User: What is the target, and where does the nanobody sit?

Model: It is a nickel-type superoxide dismutase maturation protease from the Terrabacteria group, possibly just one domain. The modelled site spans several strands, neighboring loops and a short helix. Structures and outcomes here all come from computation, with no measured affinity behind them.

User: Here is the target: MRAEVDGHSMVPALQAGDRVVVVRGLAPRAGDVVAVPDPRRPSRLLVKRVRSVGADAGLELAGDNAQASTDSRAFGAVASSEVVGRVVWRYWPPHRRGPLARSSALVVR
And the starting nanobody: QVQLVESGGGLVQPGGSLRLSCAASGFTISNAIMGWYRQAPGKQRELVARFNPLGFTSYADSVKGRFTISGDNAKNTVYLQMNSLKPEDTAVYYCNALVPREDGSLSADEYWGQGTQVTVSS

Structure prediction before any mutation:
Amino acid sequence: MRAEVDGHSMVPALQAGDRVVVVRGLAPRAGDVVAVPDPRRPSRLLVKRVRSVGADAGLELAGDNAQASTDSRAFGAVASSEVVGRVVWRYWPPHRRGPLARSSALVVR
Amino acid sequence: QVQLVESGGGLVQPGGSLRLSCAASGFTISNAIMGWYRQAPGKQRELVARFNPLGFTSYADSVKGRFTISGDNAKNTVYLQMNSLKPEDTAVYYCNALVPREDGSLSADEYWGQGTQVTVSS
Repeated sequence: MRAEVDGHSMVPALQAGDRVVVVRGLAPRAGDVVAVPDPRRPSRLLVKRVRSVGADAGLELAGDNAQASTDSRAFGAVASSEVVGRVVWRYWPPHRRGPLARSSALVVR
Repeated sequence: QVQLVESGGGLVQPGGSLRLSCAASGFTISNAIMGWYRQAPGKQRELVARFNPLGFTSYADSVKGRFTISGDNAKNTVYLQMNSLKPEDTAVYYCNALVPREDGSLSADEYWGQGTQVTVSS
């Protein structure tokens, strides 16, 4: 699945207007970026990073840009069954083409 | 045109079993998040079970260990196997699909079936 990023919750890893590949067949792990339905508006998909995976396979989600992100701090953990897919590749713009950082990049400004 | 058609509801005694089916058309279930919801009279619609393209499942606490959601990609059909049924399981059961759009947006379309009645009576 191809998608265009909106909003700023994943800055700097993803910028608004970035075009990405979302893969449906990959299990999410801590550090991965996932697309999930917004618990408040299921027709809207959120793109967030998996901060941790709980014992019940619940996903603690956070935006890389905490000030611009509504995430598990507001709506709690999200079940793995809610994952549409993993965001694995930015294919546009050309100068930022490549894989996404998987973890610890969350401490980089 | 997207359609979800539920079947398999009916009247059953406590402790009995039913299998609900949701036949999908207009999209491939392997591309969607599929779910079963239920609504009892006078109550809000509640999530019963969800199933994603990877086969991850989740269940409401009230049905864990008794209900199983599954999919058959070849038949484009989702099932809910309901065992050890209780009177409190009486409700209209709805199939739900969240289908990601293929237009490059971060959005999904939500579809509902018409529902199938499940009645568990002593």

Model: Numbering runs sequentially along each chain, not by an antibody scheme. Each candidate is compared with the reference, the best design so far.

User: What do F51Y and F56R in CDR2 do with L98F and A108Y in CDR3?

Model: They are predicted to be strongly deleterious, leaving no reliable binding mode. The binder's Phe56 normally rests on target Ala27, Pro28, Ser80 and Ser81, and its Leu98 on target Pro37 and Pro42. Added charge or bulk may suit these surfaces poorly.

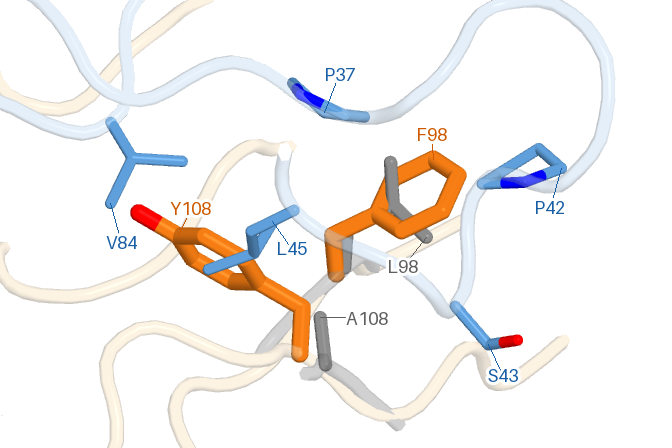
A108Y and L98F, overlaid on the earlier pose, near target Pro37, Pro42 and Leu45, with old side chains gray, new ones orange and target residues blue. Each close-up shows one of several predicted models, with close polar atoms joined by dashes; the text follows the consensus of the predictions, so the two can differ.

User: And S58N in CDR2?

Model: It is predicted to strengthen binding and becomes the reference. The serine's hydrogen bond to target Ser81 gives way to packing on Ala79, perhaps through asparagine's longer reach. Binder Ile33 loses contact with target Val84.

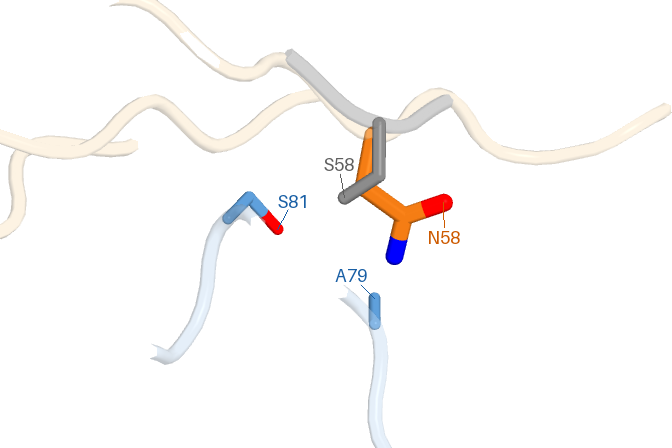
S58N beside target Ala79 and Ser81.

User: What about R50L, N52S and N58W in CDR2, plus S107R in CDR3?

Model: Expect a much weaker binder, with no dependable placement. Leucine cannot keep binder Arg50's salt bridge to target Glu82, and serine may fall short of the target Ser80 and Val83 backbone, where binder Asn52 hydrogen-bonds.

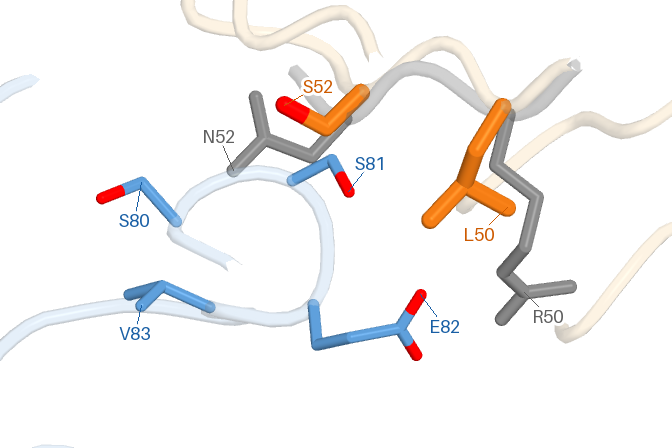
N52S and R50L, overlaid on the earlier pose, near target Ser80, Glu82 and Val83.

User: How do R50S, F51Y and S107F fare?

Model: They are computed to be highly unfavorable, and the pose becomes uncertain. Binder Phe51 and Ser107 only graze the target, so losing the salt bridge to its Glu82 is a plausible, unisolated cause.

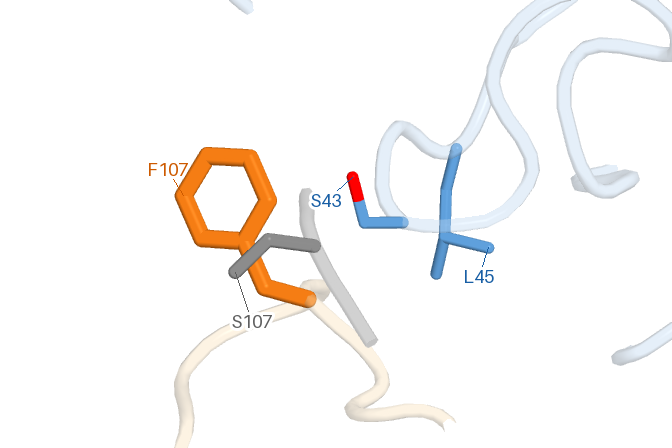
S107F, overlaid on the earlier pose, near target Ser43 and Leu45.

User: Take N52G and F56L, with L106V in CDR3.

Model: Binding is predicted to weaken sharply, without a convincing complex. All three shrink contacting side chains. Binder Leu106 lies against target Ala3, Glu4, Leu45 and Val47, a largely nonpolar patch that valine may underfill.

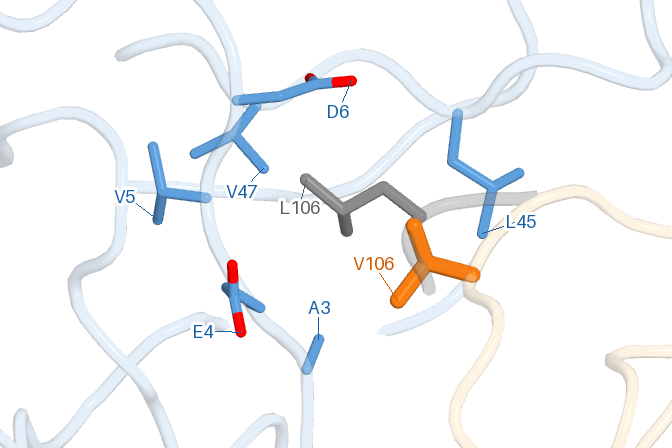
L106V, overlaid on the earlier pose, near target Ala3, Leu45 and Val47.

User: What does E102W do in CDR3?

Model: It is predicted to be strongly deleterious, with no trustworthy pose. Binder Glu102 pairs with target Arg24 in the starting design but has no steady partner in the reference, so contacts don't explain this.

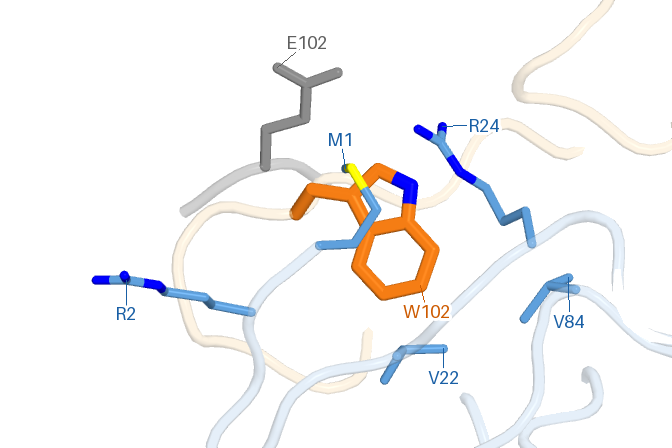
E102W near target Met1, Val22, Arg24 and Val84.

User: And P100M, L106F and S107Y, all in CDR3?

Model: The set is computed to be very unfavorable, and placement is unresolved. Binder Pro100 sits on target Val84. Removing its rigid ring while adding two aromatics may distort the loop.

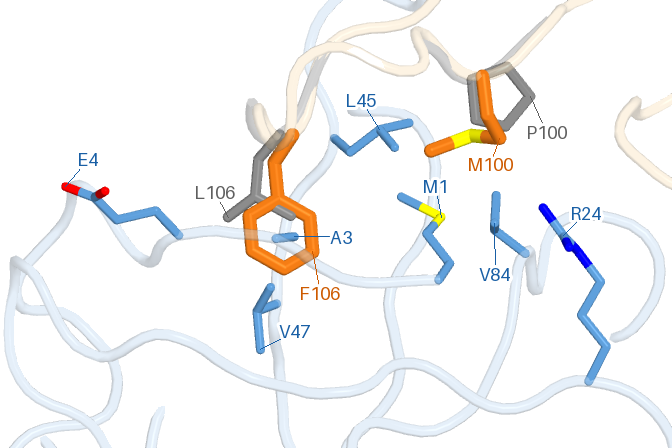
L106F and P100M near target Leu45, Val47 and Val84.

User: What about E102W, S107T and E110L in that loop?

Model: This is expected to be a stronger binder and becomes the reference. Two glutamates without steady contacts give way to hydrophobic packing: binder Trp102 on target Met1, Val22 and Val84, and binder Leu110 on target Pro42. Binder Thr107 still just brushes the target. Elsewhere, binder Ile33 regains target Val84, and binder Asn31 switches from packing to hydrogen bonding with target Arg24. Given E102W's result alone, the tryptophan apparently needs one or both companion mutations.

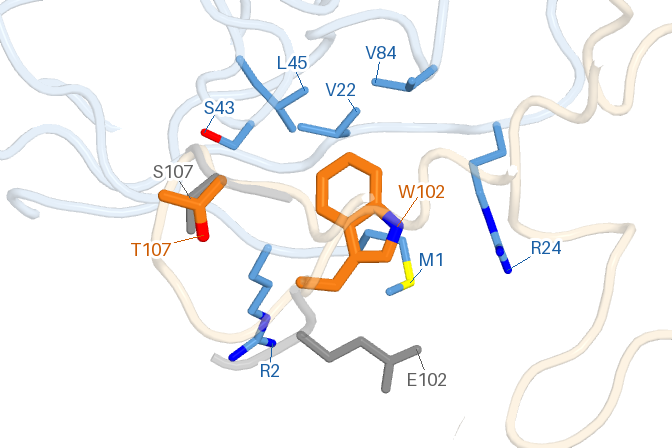
E102W and S107T near target Met1, Val22, Leu45 and Val84.

User: How about I29F and N31D in CDR1, with F51T and P53N in CDR2?

Model: They are predicted to be beneficial, and all four enter the reference. Binder Asp31 turns the hydrogen bond with target Arg24 into a salt bridge, and binder Asn52 gains a hydrogen bond to the target Ser81 backbone. The binder's Phe29 has no steady contact, while its Thr51 and Asn53 only skim the surface. Charge pairing may help, but no mutation is isolated.

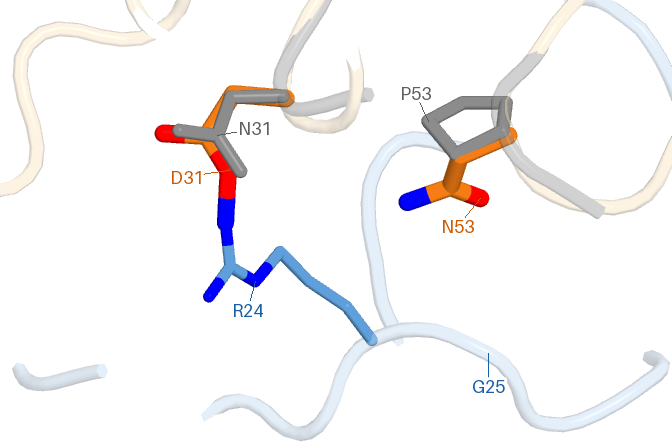
N31D and P53N beside target Arg24 and Gly25.

User: What follows from N58S, P100L and W102G?

Model: They are predicted to weaken binding greatly, with no settled pose. Glycine removes the ring that now covers target Met1, Val22, Arg24 and Val84, and probably loosens CDR3, as may losing the proline.

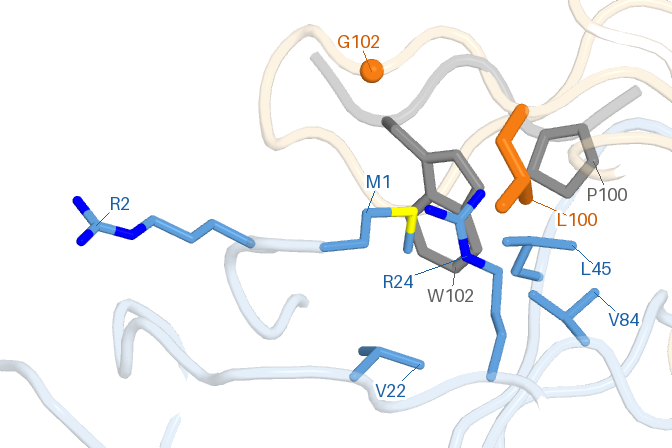
P100L and W102G near target Met1, Val22 and Val84.

User: And L54M and T57Q in CDR2, with A108Y and L110V?

Model: These are computed to be highly unfavorable, and the arrangement is uncertain. Binder Leu54 packs against target Gly25 and Leu26. Binder Ala108 touches target Leu45 and forms a backbone hydrogen bond with target Ser43, a close approach that tyrosine might obstruct.

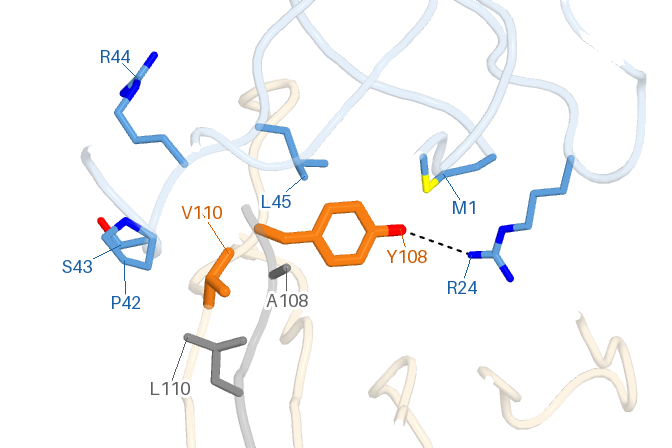
A108Y and L110V near target Pro42, Ser43 and Leu45.

User: What of P100L, W102G and L106D?

Model: A far weaker binder is expected, lacking any credible placement. Besides replacing two packing residues, this would put a charge against target Leu45 and Val47, where burying it is probably costly.

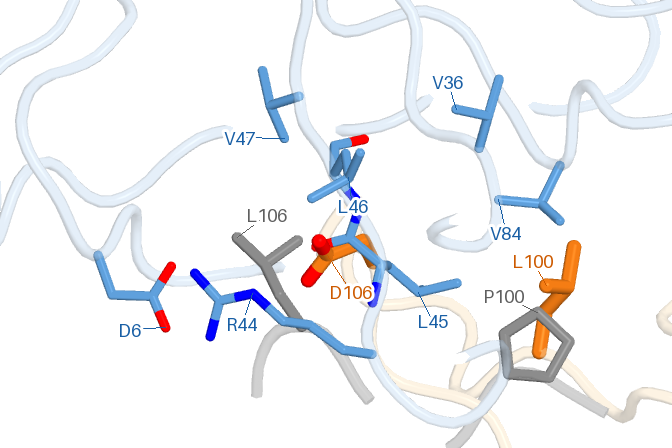
L106D and P100L, overlaid on the earlier pose, near target Leu45, Val47 and Val84.

User: Consider D31A, F56R, W102V and T107M.

Model: The combination is predicted to be severely deleterious, with the pose undetermined. It removes the salt bridge to target Arg24 and two aromatic packing groups, any of which could matter.

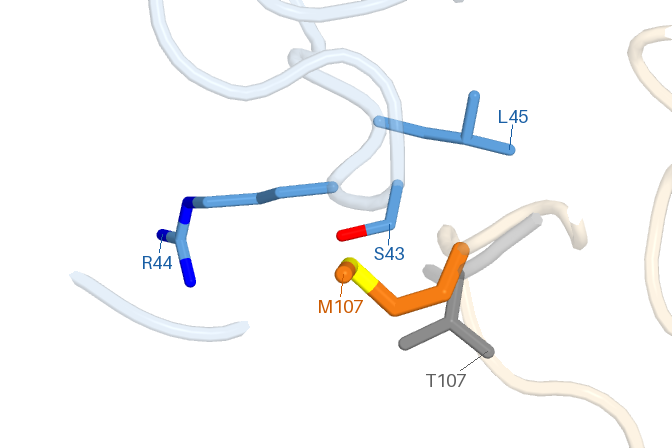
T107M, overlaid on the earlier pose, near target Ser43, Arg44 and Leu45.

User: What does P100N do?

Model: It is predicted to weaken binding sharply, and no reliable complex emerges. Proline offers target Val84 a nonpolar ring and restricts the binder's backbone. Since candidates with hydrophobic methionine or leucine here also fare poorly, that restraint may be important.

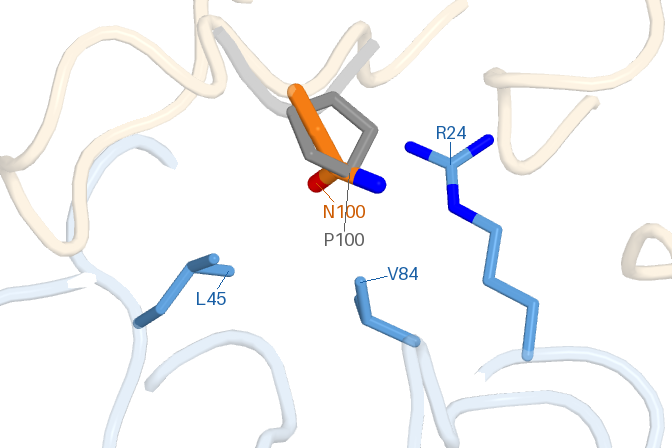
P100N near target Arg24, Leu45 and Val84.

User: And N53E, L98Y, W102V and L106V?

Model: They are computed to be strongly unfavorable, leaving placement in doubt. The valines offer less packing surface, while tyrosine may crowd target Pro37 and Pro42. Their effects can't be separated.

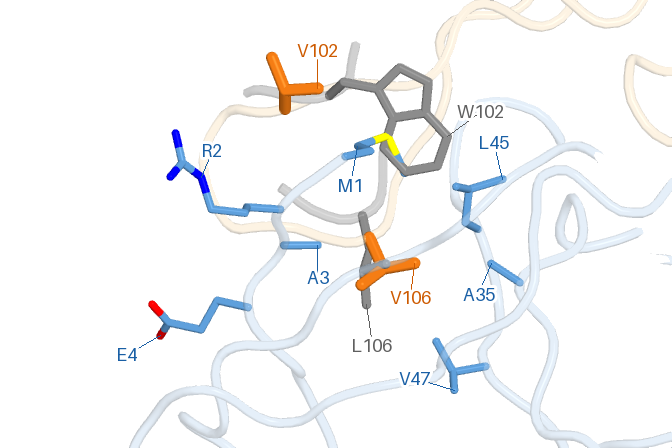
L106V and W102V near target Met1, Ala3, Leu45 and Val47.

User: How does N58K compare?

Model: It is predicted to be neutral, so the reference keeps asparagine. Lysine packs on target Ala79 too, suggesting this spot tolerates a longer, charged side chain.

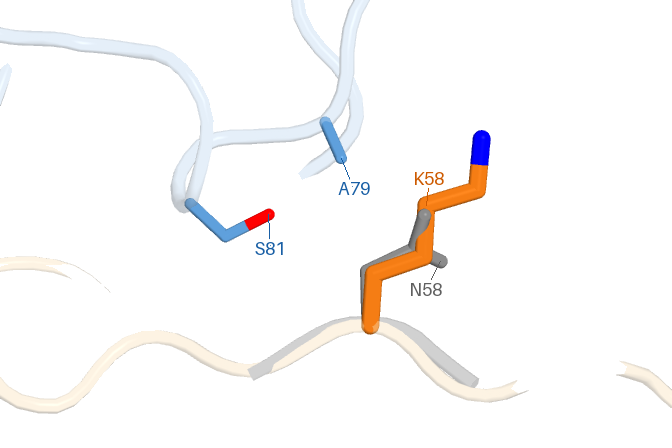
N58K beside target Ala79 and Ser81.

User: What about N52S, L98I, G104R and A108P?

Model: This is expected to bind far more weakly, with no well-defined pose. Binder Gly104 and Ala108 make backbone hydrogen bonds with target Glu4 and Ser43. Arginine may disfavor the glycine's conformation, and proline lacks an amide hydrogen. Shortening binder Asn52 could also contribute.

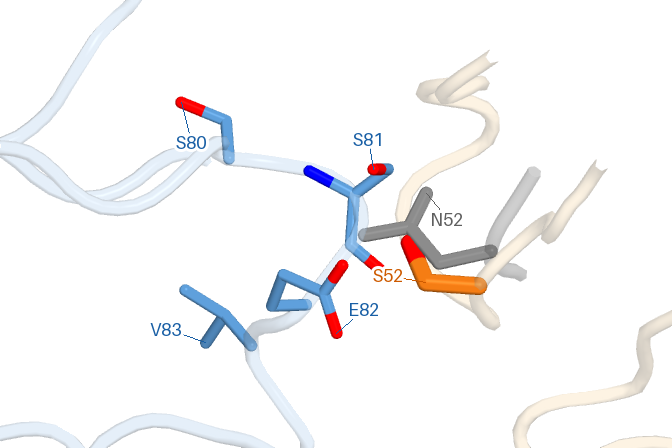
N52S near target Ser80, Ser81 and Val83.

User: And L106T?

Model: It is predicted to be strongly deleterious, with no dependable binding mode. Binder Leu106 packs on target Ala3, Leu45 and Val47 and forms a backbone hydrogen bond with that Leu45. Threonine is shorter and more polar. Candidates carrying valine, phenylalanine or aspartate here also do badly, so leucine's shape probably matters alongside its hydrophobicity.

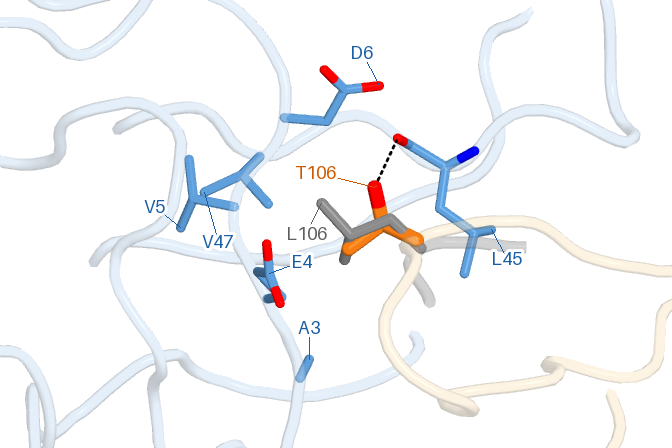
L106T near target Ala3, Leu45 and Val47.

User: What do D31W, R50I, F56T and P100L do?

Model: Binding is predicted to weaken greatly, and the pose is unresolved. Neither salt bridge, to target Arg24 or Glu82, can survive, and packing on target Pro28 and Val84 may suffer too.

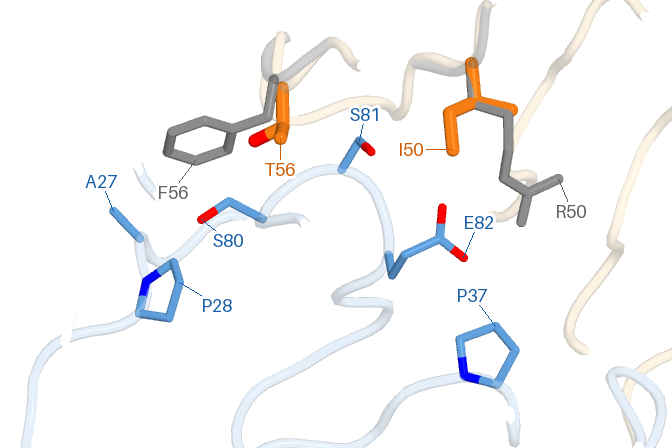
F56T and R50I, overlaid on the earlier pose, near target Pro28, Ser81 and Glu82.

User: Which design comes out best?

Model: The one carrying I29F, N31D, F51T, P53N, S58N, E102W, S107T and E110L. It is expected to be a much stronger binder than the start, though its modelled interface is only moderately confident.

Its sequence is: QVQLVESGGGLVQPGGSLRLSCAASGFTFSDAIMGWYRQAPGKQRELVARTNNLGFTNYADSVKGRFTISGDNAKNTVYLQMNSLKPEDTAVYYCNALVPRWDGSLTADLYWGQGTQVTVSS

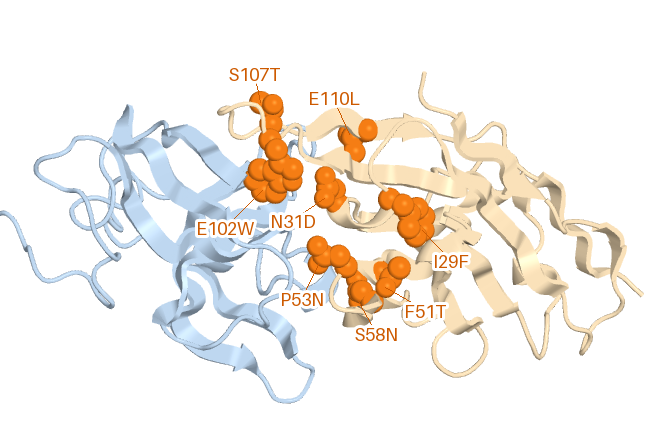
The final complex, with the target pale blue, the binder pale orange and side chains differing from the start as orange spheres.

User: So what does this target want from a binder?

Model: The predictions favor hydrophobic packing by CDR3. The clearest evidence, from single mutations, supports binder Leu106 against target Ala3, Leu45 and Val47, and binder Pro100 against target Val84. The binder's Trp102 suits the target's Met1 and Val22 patch, but is favorable only in the company of Thr107 and Leu110. Binder Leu98 and Leu110 cover target Pro42, while small residues at binder positions 104 and 108 accommodate backbone hydrogen bonds.

In the other loops, the predictions favor binder Asp31 opposite target Arg24, binder Arg50 opposite target Glu82, and binder Asn52 along the backbone of target Ser80, Ser81 and Val83. The nanobody's Ile33, Leu54 and Phe56 supply nonpolar packing, and its position 58 takes asparagine or lysine. Apart from position 58, these preferences rest on modelled contacts and grouped mutations, so they are less certain.

The predictions argue against replacing the binder's Pro100 or Leu106, removing its salt bridges, shrinking its aromatic contacts or crowding its backbone hydrogen bonds.